The target is a HIT domain-containing protein from Micrococcales: MTECTLCAGNARPESALPPRERVRVTEHWRVIAHRSALPGWMLVFPRRHVESLADLTEGEAAELGAVLRAGTRALVDAVGADRSYVMQFSEGIRHLHFSLVPRMADLPADRRGAKIGAYNAQDTPLGEEERDRIALSLRSRWP

The starting design is an 82-residue minibinder: GPSLEKLRHALFYTGDPKKVIPYLKEFAELAERSGDEKTAEQLRKAIERLEEMGGKISDEMAPAIFAIAEDAVEAYERARRQ

A model of the two together, with the target as the first chain:
Amino acid sequence: MTECTLCAGNARPESALPPRERVRVTEHWRVIAHRSALPGWMLVFPRRHVESLADLTEGEAAELGAVLRAGTRALVDAVGADRSYVMQFSEGIRHLHFSLVPRMADLPADRRGAKIGAYNAQDTPLGEEERDRIALSLRSRWP
Amino acid sequence: GPSLEKLRHALFYTGDPKKVIPYLKEFAELAERSGDEKTAEQLRKAIERLEEMGGKISDEMAPAIFAIAEDAVEAYERARRQ
């Protein structure tokens, strides 16, 4: 159908993915290091192409909280985040996905809350090598 | 002047950089004319990021871009009241 980048990655064997595309892979979810200027920004999305929370299977829904909790712990431990933001719109990319974002203690006012996306809208994203290093750090600290 | 409503539609319903960029150029000019160089620069950087994209605008970028355009309108309104 329409090309879905997330589905394309989900179709590959996990062992063939670079670290940035497999921070964590569970039965129902994949976690990647998102292309961002903010180190540790992750995307969390189901392995099945699903476009609404309402359409998650019971098993997918049951795993979601645990994945978000573990990912937040990894952010605190690997990146030094104070806490996390969780955001989900899935309007441009219809494949359901959550941003799991490190909320650093000292974010400037113009980079907090709804403005956190400014890192991706205004700043130069981290290169693939750095994304891989961050992904490995997050993976190693993933409970 | 440039329309926030048309920008909102381009950002949130089409997600197409090609449709968004012309509006952002208008808001950048508005901010510049209103003496808000910081907002103008932020809009120019956003245009650069959108020009680099090969697909739809990512979810987190749309509200961040819209907020900058709102800042441009606010700068214009402040300048008019003086």
């Amino acid at each position: 159908m329409t090309e879905c980048t997330l589905c394309a990655g989900n179709a590959r064997p996990e062992s063939a993915l670079p670290p940035r595309e497999r921070v964590r892979v569970t039965e129902h979810w994949r976690v990647i290091a998102h292309r961002s200027a903010l180190p540790g920004w992750m995307l969390v999305f189901p392995r099945r192409h699903v476009e609404s929370l309402a359409d998650l299977t019971e098993g997918e829904a049951a795993e979601l909280g645990a994945v978000l909790r573990a990912g937040t712990r990894a952010l605190v431990d690997a990146v030094g985040a104070d806490r996390s933001y969780v955001m989900q719109f899935s309007e441009g990319i219809r494949h359901l996905h959550f941003s799991l974002v490190p909320r650093m203690a000292d974010l400037p006012a113009d980079r907090r809350g709804a403005k956190i996306g400014a890192y991706n809208a205004q700043d130069t994203p981290l290169g693939e090598e750095e994304r891989d290093r961050i992904a490995l750090s997050l993976r190693s600290r993933w409970p | 002047g440039p329309s926030l409503e048309k920008l909102r539609h381009a950002l949130f319903y089409t997600g197409d950089p090609k449709k968004v960029i012309p509006y952002l150029k208008e808001f950048a000019e508005l901010a510049e004319r209103s003496g808000d160089e910081k907002t103008a620069e932020q809009l120019r950087k956003a245009i650069e990021r959108l020009e680099e994209m090969g697909g739809k605008i990512s979810d987190e970028m749309a509200p961040a871009i819209f907020a900058i355009a709102e800042d441009a309108v606010e700068a214009y309104e402040r300048a008019r009241r003086q």

The binder's third and fourth helices face a site made of a short target helix, around Lys115 to Gln122, and nearby loops and strands bearing His34, Trp41 and Met87 to Gly92. All structures and outcomes here are computed predictions, with no binding measurements behind them. Each variant is made from, and compared with, the best design so far, called the working design.

What follows from mutating binder phenylalanine 12 to arginine? The mutation is predicted to be tolerated, without a clear gain, so the working design stays. Either side chain on the first helix only grazes target Glu91, which probably leaves little to win or lose.

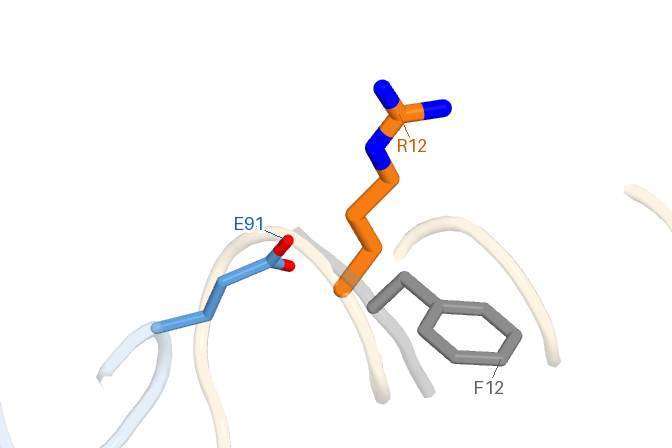
Phenylalanine 12 to arginine near target Glu91, with the old side chain gray, the new one orange and target residues blue. Dashes in these pictures mark polar contacts in a single prediction; a bond that most other predictions lack is treated as absent in the text.

How does the binder fare with tyrosine 13 to glutamate, glutamine 42 to serine and proline 63 to valine together? The calculation favors this variant, and it becomes the working design. On the fourth helix, Val63 rests against target Phe89, which proline hardly reached. Position 13 has no lasting target contact either way, Ser42 largely withdraws from target Gln122, and binder Lys56 leaves target Gly92. The new hydrophobic packing is a plausible cause, but no mutation is tested alone.

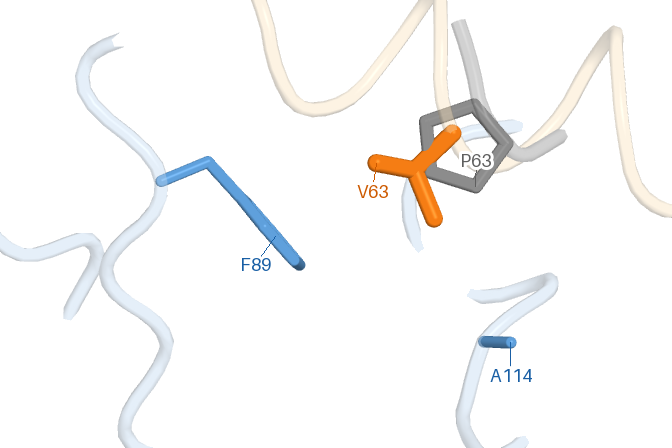
Proline 63 to valine, with target Phe89 and Ala114.

What about glutamate 60 to histidine, on the binder's fourth helix? This is predicted to be damaging. Histidine keeps glutamate's hydrogen bonds to target His34 and Asn120 and its packing against Trp41, while leaning on His34 instead of Gly117. Such similar contacts do not readily explain the result, though charge or shape may matter.

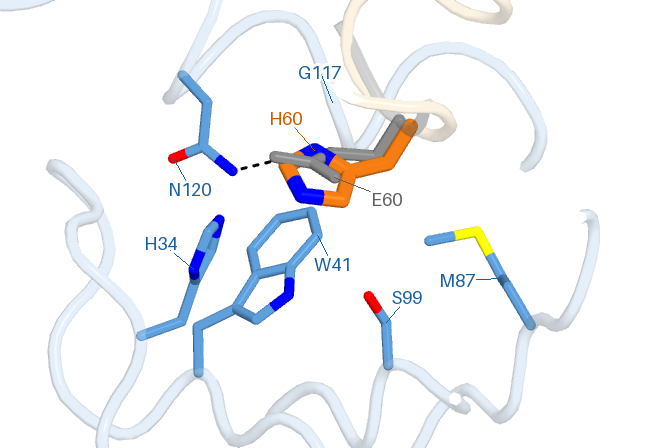
Glutamate 60 to histidine, with target His34, Trp41, Gly117 and Asn120.

What if the binder combines lysine 45 to arginine, alanine 46 to glutamate and glutamate 60 to asparagine? The combination is strongly disfavored, and no reliable bound arrangement emerges. Beforehand, positions 45 and 46 on the third helix lie by target Gln122, and Glu60 hydrogen-bonds to target His34 and Asn120. The harm cannot be assigned to any one mutation.

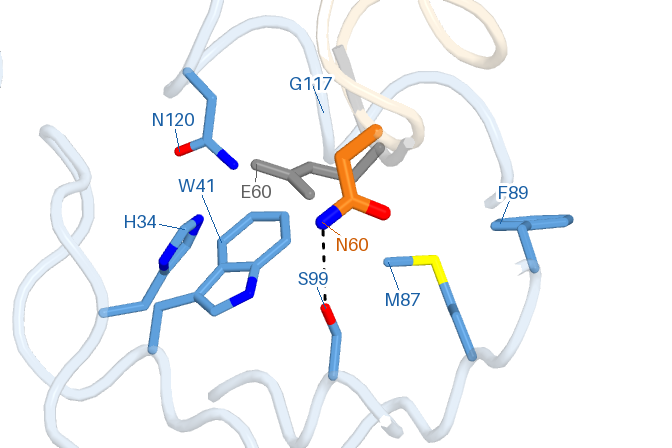
Glutamate 60 to asparagine, with target His34, Trp41 and Asn120.

How does the calculation treat arginine 49 to aspartate, on the binder's third helix? It strongly disfavors the variant and cannot place it with confidence. Arg49, despite the nearby positive charge of target Arg35, lies against target Ala121 and Pro125 and hydrogen-bonds to the Asp123 backbone. Aspartate would remove that repulsion, but probably lacks the reach and the hydrogen-bond donor to replace arginine.

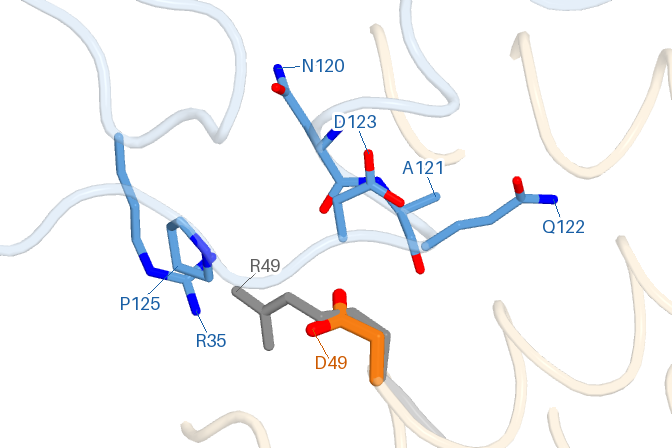
Arginine 49 to aspartate, with target Arg35, Ala121, Asp123 and Pro125.

What is the effect of binder glutamate 60 to leucine? It is predicted to be highly damaging. Leucine nestles against target Trp41, Met87 and Phe89 but gives up the hydrogen bonds to His34 and Asn120, and binder Asp59 loses its packing with target Ser90. Hydrophobic contact apparently does not make up for polar bonding here.

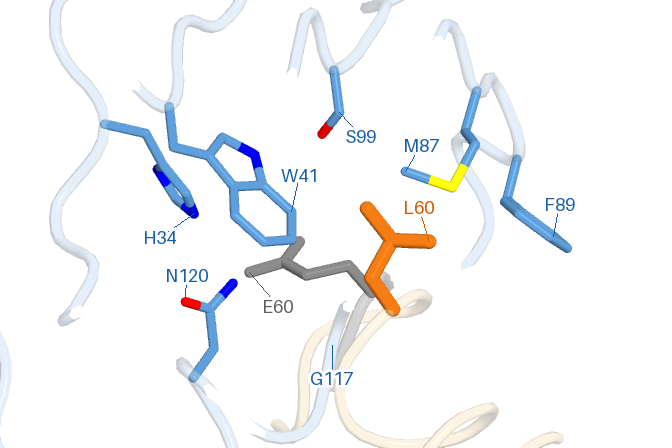
Glutamate 60 to leucine, with target Trp41, Met87 and Phe89.

And binder glutamate 60 to phenylalanine? The calculation strongly disfavors it. There is no trustworthy model of the complex to inspect, but the ring cannot reproduce glutamate's hydrogen bonds to target His34 and Asn120, and it may also be too bulky.

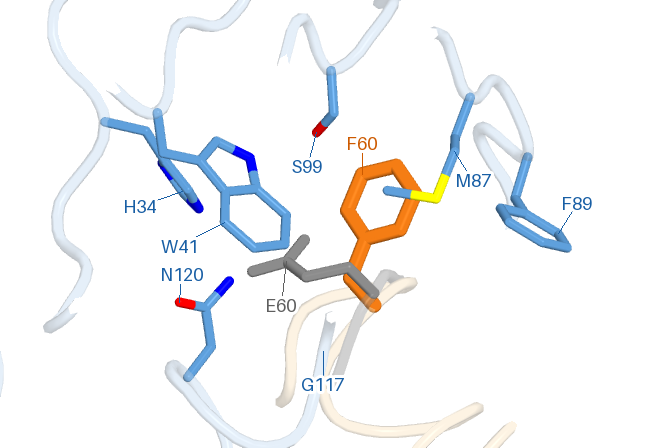
Glutamate 60 to phenylalanine, with target His34, Trp41 and Asn120.

What comes of serine 58 to glutamate, in the loop before the binder's fourth helix? The mutation is predicted to be advantageous and joins the working design. Serine has no stable partner, whereas the longer glutamate hydrogen-bonds to target His34 and Asn120. Binder Glu60 shifts from target His34 and Gly117 to touch Met87 and hydrogen-bond to Ser99, while binder Asp59 loses packing with target Ser90. Together the glutamates seem to satisfy more of the site's polar groups.

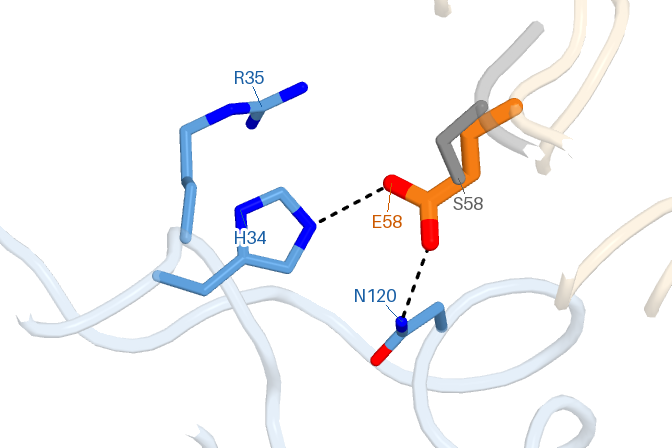
Serine 58 to glutamate, with target His34, Arg35 and Asn120.

How does binder glutamate 58 to histidine compare? It is disfavored by the calculation. Histidine touches target His34 and Ile93 without making glutamate's hydrogen bonds, and binder Glu60 turns back from target Met87 and Ser99 to His34. This appears to undo the division of labor between the glutamates.

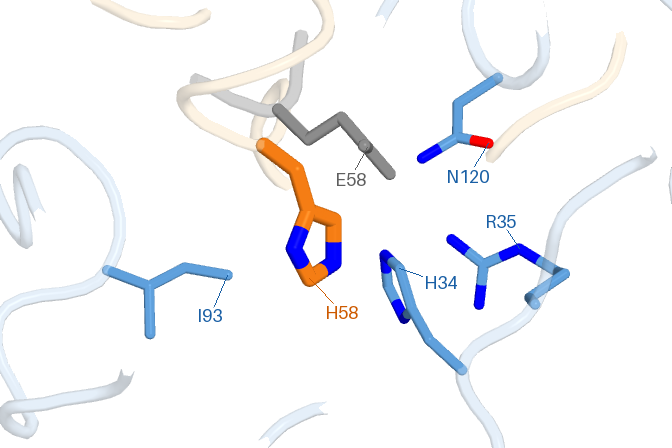
Glutamate 58 to histidine, with target His34, Ile93 and Asn120.

What happens with aspartate 59 to tyrosine, at the start of the binder's fourth helix? The prediction is that it is damaging. Tyrosine still lies against target Phe89 and Glu91, but aspartate's hydrogen bonds to the backbone of Ser90, Glu91 and Gly92 vanish. Among other shifts, binder Glu58 loses its bond to target His34 and binder Glu52 gains a salt bridge to target Arg35. A compact carboxylate probably suits this loop's backbone better than a large ring.

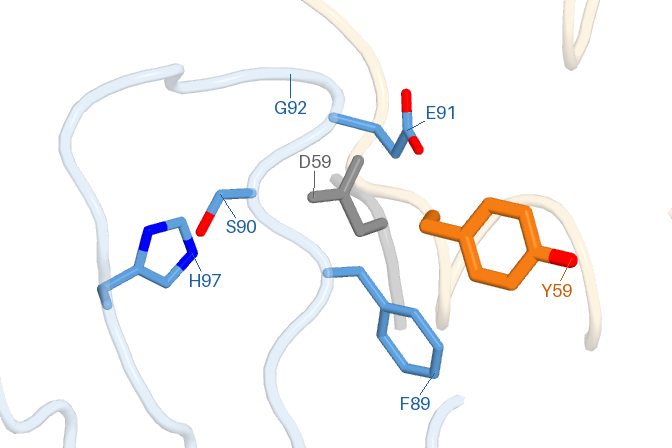
Aspartate 59 to tyrosine, with target Phe89, Ser90, Glu91 and Gly92.

Where does binder glutamate 60 to tryptophan lead? To a variant that the calculation strongly disfavors. Tryptophan retains contact with target Trp41 and Met87 and even hydrogen-bonds to Ser99, though it loses Phe89. The contacts hardly account for so large a drop; added bulk or lost charge may be responsible.

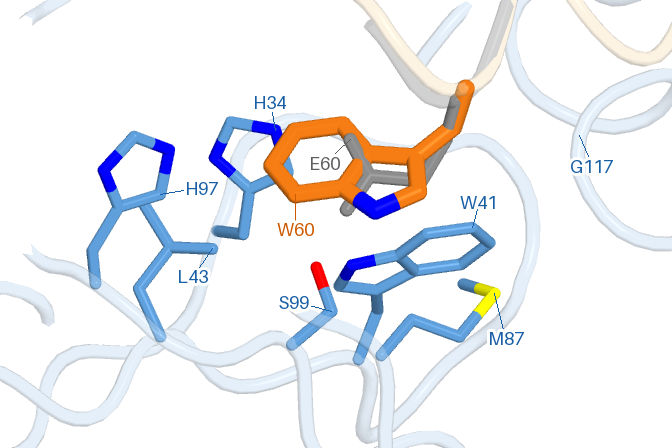
Glutamate 60 to tryptophan, with target Trp41, Met87 and Ser99.

What results when the binder takes alanine 46 to leucine, methionine 61 to asparagine and isoleucine 68 to histidine at once? The set is predicted to be severely damaging, leaving the binding geometry uncertain. In the working design, Met61 sits against target Asn120 and Ala121, while Ala46 and Ile68 only brush the same target helix. Losing methionine's packing could matter, but the effects cannot be separated.

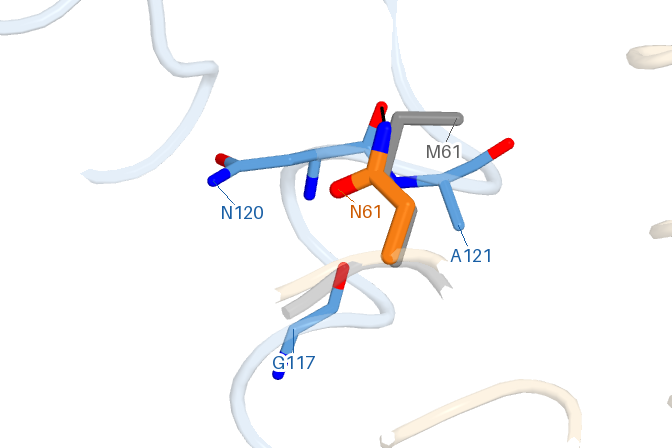
Methionine 61 to asparagine, with target Gly117, Asn120 and Ala121.

Farther along the binder's fourth helix, what does aspartate 71 to glutamine do? The calculation disfavors it. Aspartate forms a salt bridge with target Lys115, while neutral glutamine finds no lasting partner. Binder Val63 and Ala64 also lose contact with target Ala114 and Lys115, respectively, suggesting that the charge pair helps hold this helix in place.

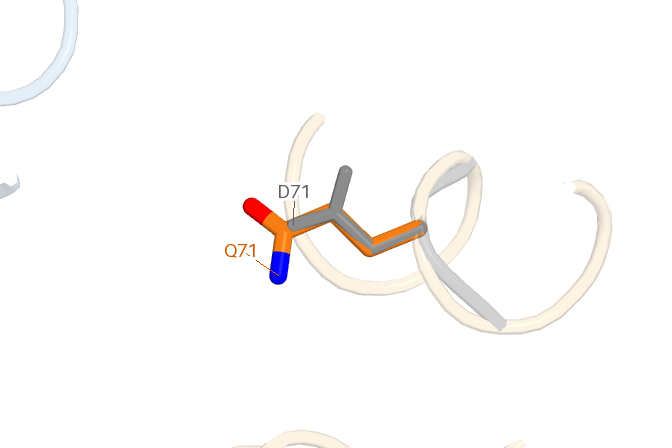
Aspartate 71 to glutamine, with the old binder laid onto the new pose and no target residue near enough to draw.

How is binder arginine 49 to leucine judged? It is predicted to be very damaging. Leucine avoids the like charge of target Arg35 and fits against Ala121, Gln122 and Asp123, but its side chain cannot hydrogen-bond to the Asp123 backbone. Taken with the aspartate variant, this suggests that arginine's long reach and donor groups outweigh the repulsion.

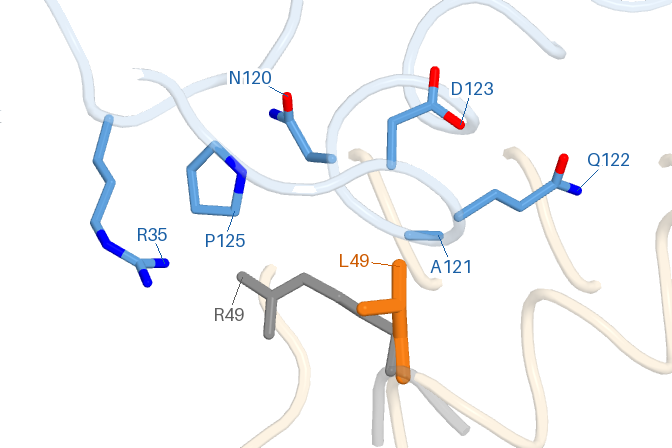
Arginine 49 to leucine, with target Arg35, Ala121, Gln122 and Asp123.

What about alanine 46 to serine, on the binder's third helix? Favored by the calculation, this variant becomes the working design. Alanine only skims target Ala121 and Gln122, whereas serine's hydroxyl hydrogen-bonds to Gln122. Binder Ser42 now bonds to that glutamine too. These gains seem to outweigh a lost salt bridge between binder Lys38 and target Asp110.

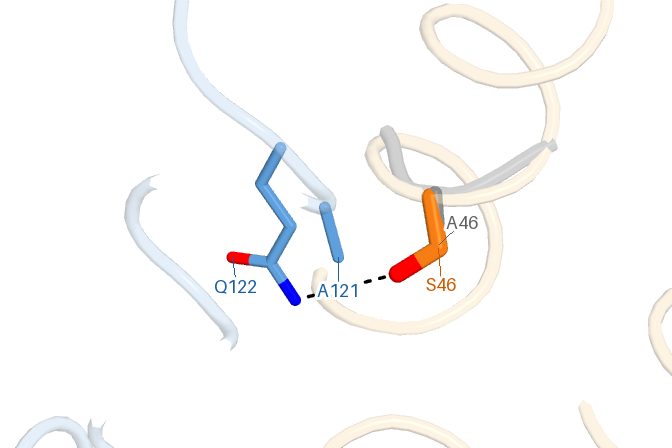
Alanine 46 to serine, with target Ala121 and Gln122.

What does the calculation make of binder glutamate 60 to aspartate? It predicts a damaging effect. The shorter side chain still touches target Trp41 but loses Met87, Phe89 and the bond to Ser99. It bonds instead to target Asn120, while binder Glu58 loses its own bond to that residue. Since the charge is unchanged, length is the likely issue.

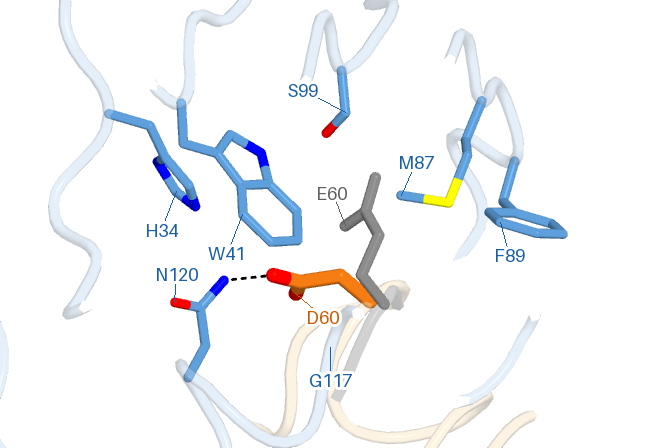
Glutamate 60 to aspartate, with target Trp41, Met87, Ser99 and Asn120.

With Ser46 in place, how does binder glutamate 58 to histidine fare? The calculation again disfavors it. Histidine makes only glancing contact with target His34 and Ile93, and glutamate's bonds to His34 and Asn120 are lost. Binder Glu60 takes those over at the expense of target Met87, Phe89 and Ser99, suggesting that a lone glutamate cannot fill both roles.

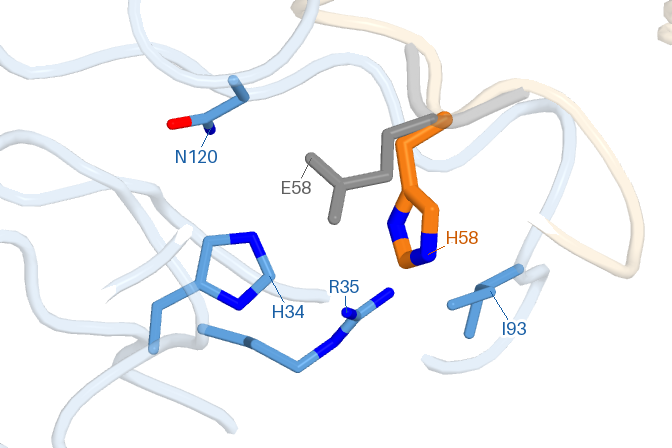
Glutamate 58 to histidine, with target His34, Arg35, Ile93 and Asn120.

The best design overall is the working design that gained Ser46: GPSLEKLRHALFETGDPKKVIPYLKEFAELAERSGDEKTAESLRKSIERLEEMGGKIEDEMAVAIFAIAEDAVEAYERARRQ

It carries tyrosine 13 to glutamate, glutamine 42 to serine, alanine 46 to serine, serine 58 to glutamate and proline 63 to valine. The calculation strongly favors it over the start and models its interface with confidence.

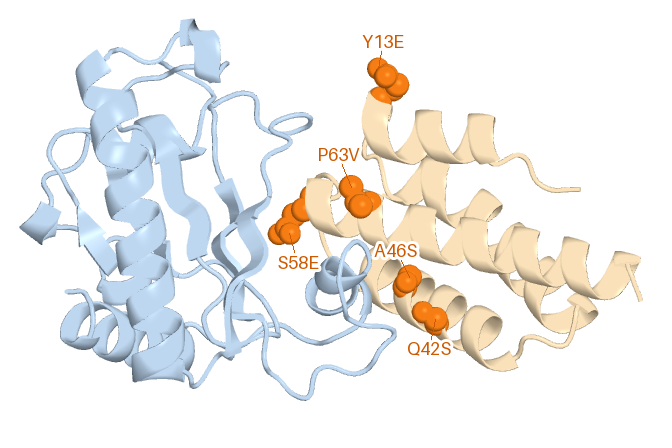
The final complex, with the target pale blue, the binder pale orange and side chains that differ from the start as orange spheres.

Against this target, the predictions favor an acidic cluster at binder positions 58 to 60: Glu58 for target His34 and Asn120, Asp59 for the target backbone from Ser90 to Gly92, and Glu60 to reach target Ser99 past Trp41, Met87 and Phe89. They also favor binder Arg49 at the target's Asp123 backbone, binder Asp71 opposite target Lys115, and a small hydroxyl at 46, which joins binder Ser42 in bonding to target Gln122. Nonpolar binder residues 61, 63, 64, 65 and 67 cover target Phe89 and the stretch from Ala114 to Ala121, though none is tested alone. The changes to avoid, by these predictions, are rings at 58 to 60, leucine or a shorter acid at 60, leucine or aspartate at 49, and loss of the charge at 71.